# A nanobody against an alpha-glucosidase C-terminal domain-containing protein

The target comes from an alpha-glucosidase C-terminal domain-containing protein of Butyrivibrio fibrisolvens and may represent a single domain of it.

Target sequence: MFAFTRSYKDSTIICIYNLSKRQQSEFDLSQILTGDEEVLFSGVNGAYQEGGDNPYARDNLDPWSFYILVR

Starting nanobody sequence: EVQLQASGGGLVQPGGSLRLSCAASGIIFSLLDMSWYRQAPGKQREVVATILSQGKTGYQDSVEGRFTISRDMAKNTVYLQMNSLKPEDTAVYFCNAIYIGRGVYDYWGQGTQVTVSS

Backbone model:
């Protein structure tokens, strides 16, 4: 898993990527996310979409998934 | 106006090679997370390779070891070098960019056809 943030004045963009064929389960997304963030773009099993569910409660990331969120 | 222009597709024999290019204009290239996607007839569009703005790369299992994503920061261009091509690589290939700056925006290039057949 690769995660990073960028902040601009009143907002923080959170990017979370699983760039591997393996489910990633060695992390706790609740240390990064509050659950109130809006998902702007996401990918699930390699399929791109606008929006998506906030992964706050997840203890794993699917293969080839990503989330771009704003708080 | 932001544009992504994909090129380099064509007809090639199995075992052959192609290099796709995706030139980005009108945008700060260093802030882009860029990916190649492909869509075969009757199939869902799927990710092939990704290069993040920080330079990290990732590859779909079916292409790892055969395809290489790279970029030229001076030419604002991302490449997909495709080696050891197989008939199952036949698809329309699309470049995608997610800009992460003052706002967050996605961009898609027009597709370029890759056909692998004897």
């Amino acid at each position: 898993m690769f995660a990073f943030t960028r902040s601009y004045k009143d907002s923080t963009i959170i990017c979370i990527y699983n760039l591997s064929k393996r489910q990633q389960s060695e992390f706790d997304l609740s240390q990064i996310l509050t659950g109130d963030e809006e998902v702007l773009f996401s990918g699930v099993n390699g399929a791109y979409q606008e929006g998506g569910d906030n992964p706050y409660a997840r203890d794993n990331l699917d293969p080839w998934s990503f989330y771009i969120l704003v708080r | 106006e932001v544009q992504l222009q994909a090129s380099g597709g064509g007809l090639v024999q199995p075992g052959g090679s192609l290099r796709l290019s995706c030139a980005a204009s009108g945008i700060i290239f260093s802030l882009l997370d860029m990916s190649w996607y492909r869509q075969a007839p009757g199939k869902q569009r799927e990710v092939v390779a990704t290069i993040l703005s920080q330079g990290k790369t990732g590859y779909q299992d079916s292409v790892e070891g055969r395809f290489t994503i790279s970029r030229d920061m001076a030419k604002n261009t991302v490449y997909l070098q495709m080696n050891s091509l197989k008939p199952e690589d036949t698809a329309v290939y699309f470049c995608n960019a997610i800009y992460i700056g003052r706002g967050v925006y996605d961009y898609w290039g027009q597709g370029t056809q890759v056909t692998v057949s004897s």

The site lies mostly on strands rich in aromatic residues, including the target's F2, Y17, F41, Y48 and F66, alongside aliphatic I13 and L19 and charged R6 and E50. The nanobody meets it with all three CDR loops and part of its framework.

Numbering is sequential along each chain and follows no antibody scheme. All structures and binding outcomes here are computed predictions rather than measurements.

## Round 1: L to F at position 52

Swapping L to F at position 52, in CDR2, makes the design rank far lower than the start. The leucine rests against the target's F2, Y17 and L19, while the variant cannot be placed reliably. A rigid ring may not fit between these residues.

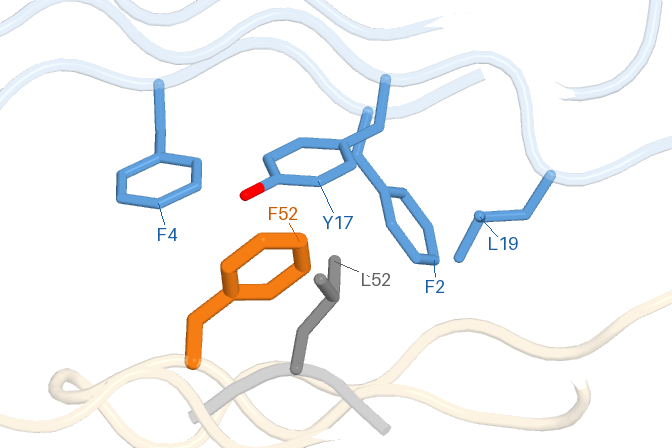
L to F at position 52, with the old side chain gray, the new one orange and target F2, F4, Y17 and L19 blue. In every panel, a dashed line is a polar contact in that particular model; the text counts only contacts that most of the models share.

## Round 2: R to L at position 102, D to N at position 106

Two CDR3 swaps, R to L at position 102 and D to N at position 106, lower the predicted affinity. R102 only grazes target Y8, whereas D106 lies against target F41 and Y48 and hydrogen-bonds to the latter. No dependable complex emerges, and the two effects cannot be separated.

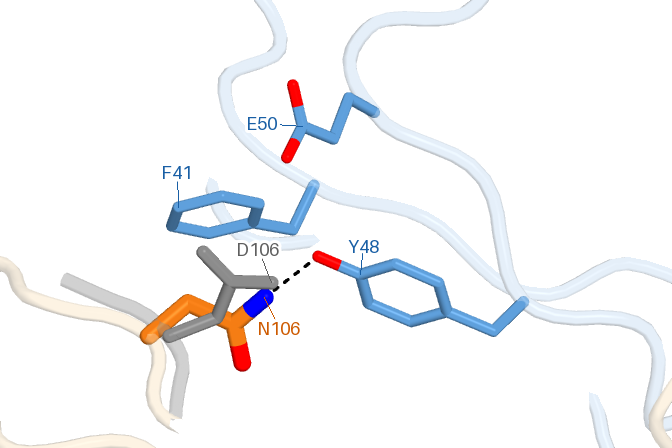
D to N at position 106, with target F41, Y48 and E50.

## Round 3: S to D at position 30

With S to D at position 30, in CDR1, the design ranks higher and becomes the running best. The serine makes no consistent contact, and the aspartate just reaches target R6, suggesting a favorable charge attraction. In CDR3, I98 gains packing against target F41, and I100 a backbone hydrogen bond to target Y8.

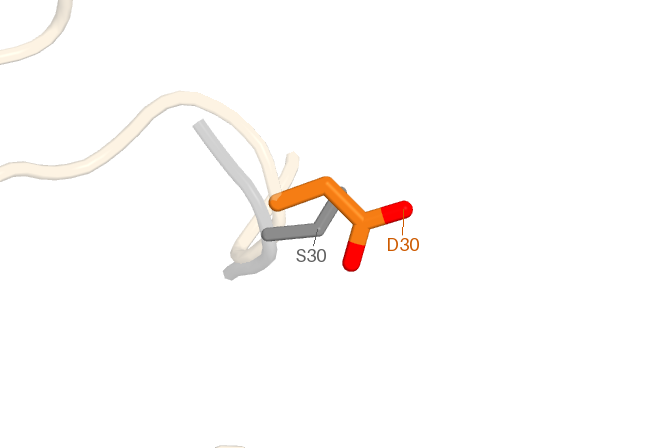
S to D at position 30, with no target residue near enough to draw.

## Round 4: G to A at position 58

Predicted affinity is far lower after G to A at position 58, in CDR2. The glycine brushes target L19 and W64, and adding just a methyl group leaves the binding geometry uncertain. Space may be tight, or the backbone may need glycine's flexibility.

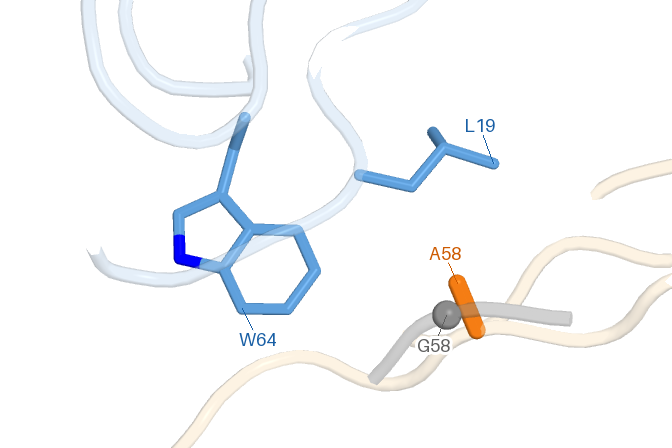
G to A at position 58, with target L19 and W64.

## Round 5: D to N at position 106

Made alone, D to N at position 106 ranks far lower than the running best. The amide removes a negative charge near target E50 and keeps the hydrogen bond to target Y48, but stops packing on that ring. Binder I98 also loses target Y48 and F66, and binder I100 its bond to target Y8. Aspartate's role in organizing CDR3 may outweigh any repulsion.

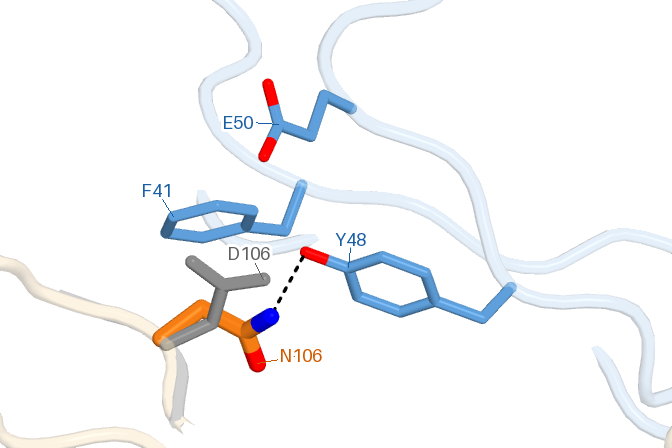
D to N at position 106, beside target F41, Y48 and E50.

## Round 6: G to D at position 101

The CDR3 swap G to D at position 101 gives far lower predicted affinity. Glycine's light contacts with target Y8 and I13 disappear. Although binder D33 gains a salt bridge to target R6, binder I100 loses its backbone bond to that arginine, and I98 parts from target Y48 and F66. The loop appears to be displaced.

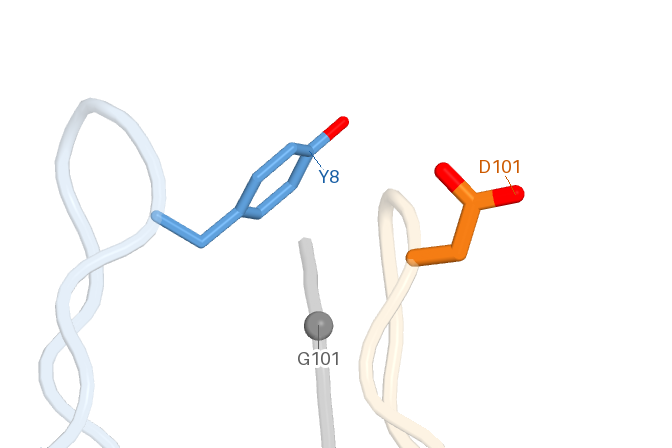
G to D at position 101, with target Y8.

## Round 7: L to M at position 52

The design with L to M at position 52 ranks far lower. Leucine's packing on target F2, Y17 and L19 gives way to an uncertain arrangement. Since flexible methionine and rigid phenylalanine both fare poorly, leucine's branched shape probably matters beyond its hydrophobicity.

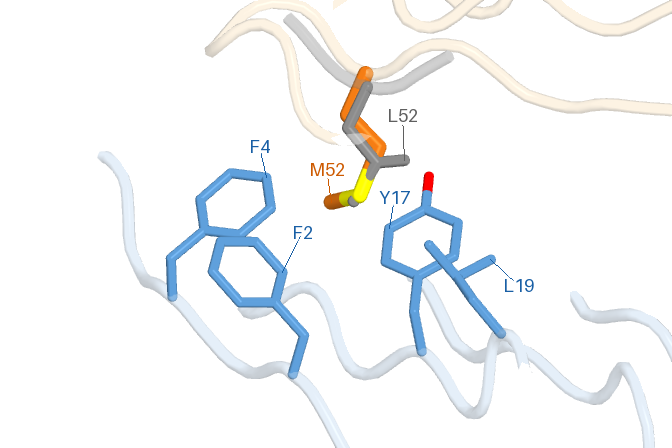
L to M at position 52, with target F2, F4, Y17 and L19.

## Round 8: G to V at position 101

Changing G to V at position 101 sharply lowers predicted affinity. Glycine skims target Y8 and I13, but the valine variant finds no convincing placement. A nonpolar side chain also ranks poorly here, so charge alone is unlikely to explain the aspartate result.

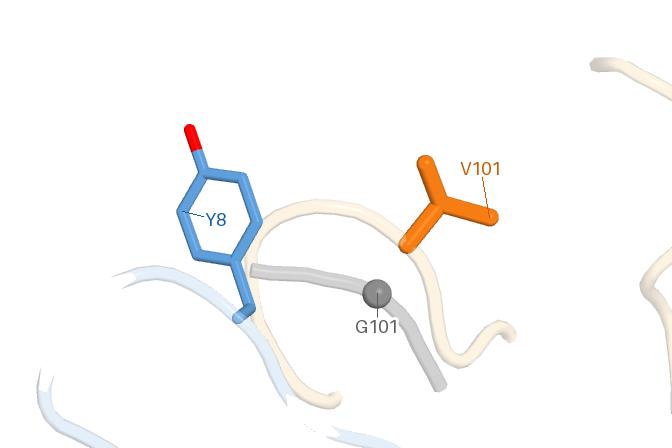
G to V at position 101, with target Y8.

## Round 9: K to I at position 56, G to A at position 58

Together, K to I at position 56 and G to A at position 58 rank far lower. In CDR2, K56 lies against target F2 and L19, and G58 lightly touches target L19 and W64. The variant's contacts cannot be assigned reliably. The alanine alone causes a large drop, so this round says little about isoleucine.

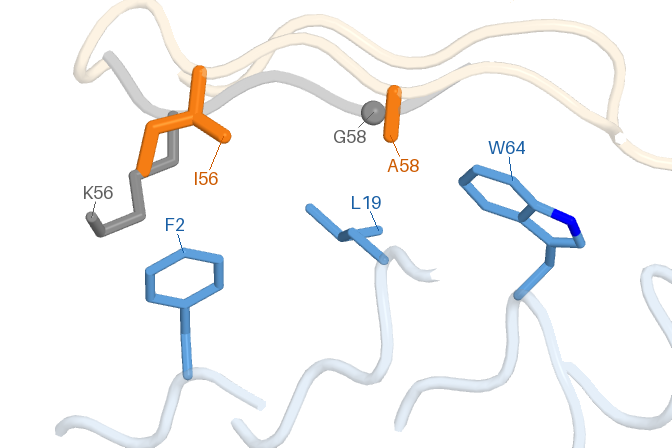
G to A at position 58 and K to I at position 56, with target F2, L19 and W64.

## Round 10: G to P at position 101, D to Y at position 106

Pairing G to P at position 101 with D to Y at position 106 leaves predicted affinity far lower. Proline still grazes target Y8 but loses I13. Tyrosine adds target F66 to the F41 and Y48 contacts, yet forfeits the hydrogen bond to Y48. In the framework, Y37 shifts from target Y48 to G46, and V47 loses its packing and backbone bond with target G46, suggesting that the nanobody sits differently.

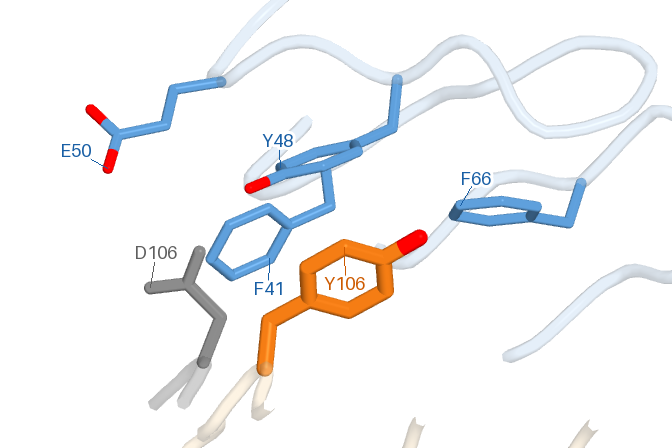
D to Y at position 106, with target F41, Y48, E50 and F66.

## Round 11: I to L at position 100

The CDR3 swap I to L at position 100 ranks higher and joins D30 in the running best. Leucine keeps the packing on target R6, I13 and C15 and also reaches F4. The backbone bond to target Y8 survives, though that to R6 goes, as does binder Q54's contact with target F2. Moving the branch one carbon outward may fit this patch better.

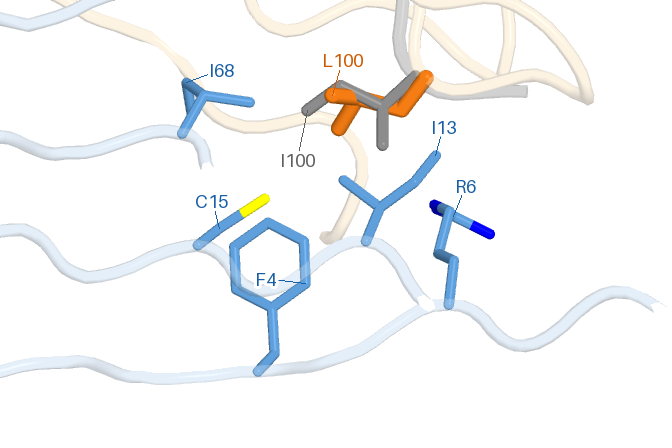
I to L at position 100, with target F4, R6, I13, C15 and I68.

## Round 12: T to F at position 50, Y to L at position 59

Two CDR2 swaps, T to F at position 50 and Y to L at position 59, give higher predicted affinity, and both are carried forward. Threonine meets only target L19, whereas phenylalanine spans Y17, L19 and F66. Position 59 brushes target W64 before and after. Binder N96 gains target Y48, while binder L52 loses target L19. The new ring among aromatic neighbors is a plausible explanation, but neither swap is tested alone.

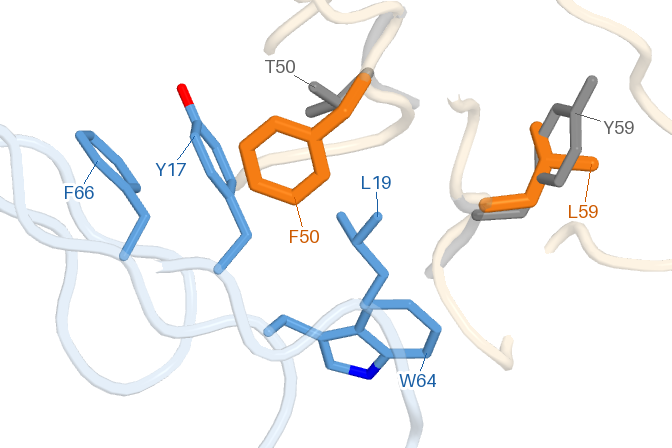
T to F at position 50 and Y to L at position 59, with target Y17, L19, W64 and F66.

## Round 13: F to M at position 50, I to H at position 98

With F to M at position 50 and I to H at position 98, the design ranks far lower. Methionine retains phenylalanine's partners. Histidine keeps target F41, Y48 and F66, adding I68 and a hydrogen bond to Y48. Elsewhere, binder L52 and L100 gain packing while L31, D33 and N96 lose some. These contacts do not readily explain the drop, though burying polar histidine could be costly.

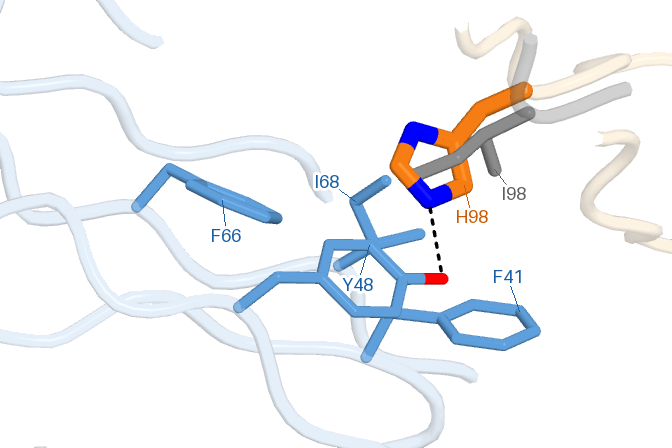
I to H at position 98, with target F41, Y48, F66 and I68.

## Round 14: D to L at position 106

Swapping D to L at position 106 makes predicted affinity far lower, with no trustworthy bound structure. Leucine resembles aspartate in shape but cannot supply its side-chain hydrogen bond to target Y48. Hydrophobicity seems a poor substitute, even beside target F41.

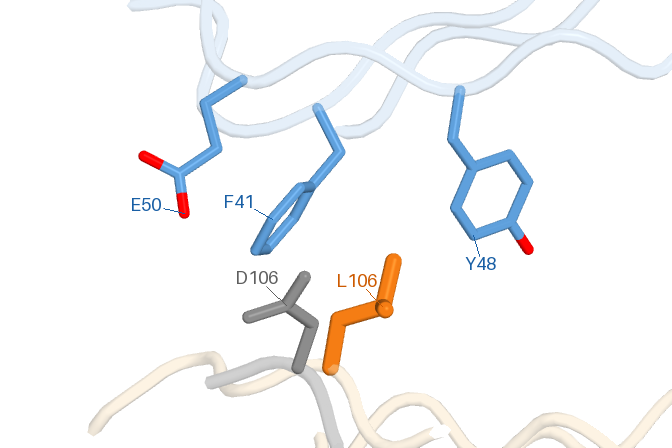
D to L at position 106, with target F41, Y48 and E50.

## Round 15: V to F at position 104, D to E at position 106

The combination of V to F at position 104 and D to E at position 106 ranks far lower. In CDR3, V104 nestles against target I13, L40 and F41, and D106 bonds to target Y48. The variant has no well-defined binding mode. Charge is preserved, so the extra size of either side chain may be responsible.

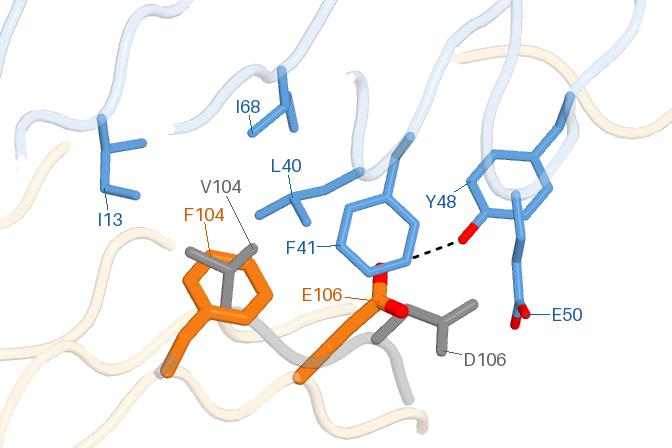
V to F at position 104 and D to E at position 106, with target I13, L40, F41, Y48, E50 and I68.

## Round 16: G to N at position 101

After G to N at position 101, predicted affinity is far lower. Glycine's faint contacts with target Y8 and I13 hardly account for this, and the variant cannot be positioned with confidence. Given the aspartate and valine results, the loop probably needs glycine's small size or backbone freedom.

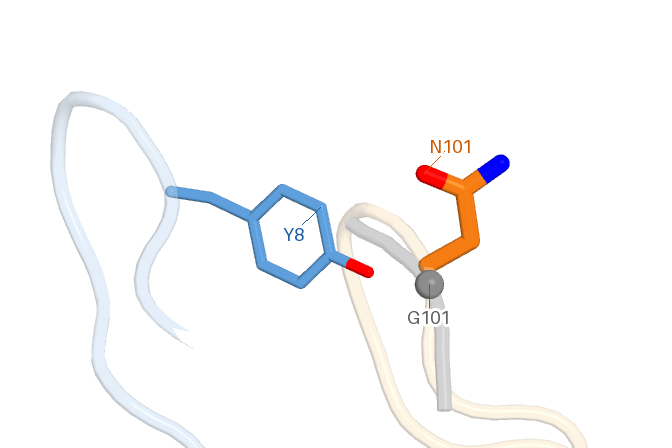
G to N at position 101, laid onto the earlier design's pose, with target Y8.

## The final design

The overall best comes from round 12 and carries S to D at position 30, T to F at position 50, Y to L at position 59 and I to L at position 100. It ranks far higher than the start, and its interface is predicted with confidence.

Final sequence: EVQLQASGGGLVQPGGSLRLSCAASGIIFDLLDMSWYRQAPGKQREVVAFILSQGKTGLQDSVEGRFTISRDMAKNTVYLQMNSLKPEDTAVYFCNAIYLGRGVYDYWGQGTQVTVSS

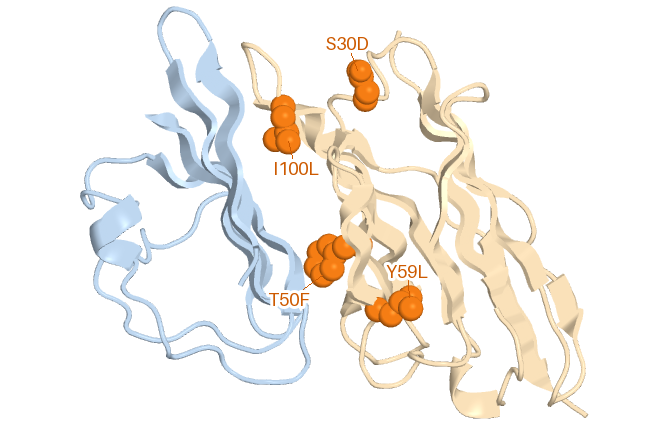
The final complex, with the target pale blue, the binder pale orange and the changed side chains as orange spheres.

## What this target wants from a binder

The predictions favor closely fitted hydrophobic side chains. In CDR2, aromatic F50 covers target Y17, L19 and F66, and branched L52 meets target F2 and Y17. In CDR3, aliphatic I98, L100 and V104 cover the surface around target I13, C15 and F41. Framework Y37 and W108 rest on target Y48, although neither is varied.

Among polar residues, the predictions favor aspartate at binder position 30, near target R6, and at position 106, bonded to target Y48 despite nearby E50. They also favor keeping the binder's glycines at 58 and 101.

The swaps to avoid, on these predictions, are those that replace either glycine or D106, or put phenylalanine or methionine at 52. Histidine at 98 and phenylalanine at 104 are suspect, but appear only in paired swaps. Added contacts alone do not ensure higher predicted affinity.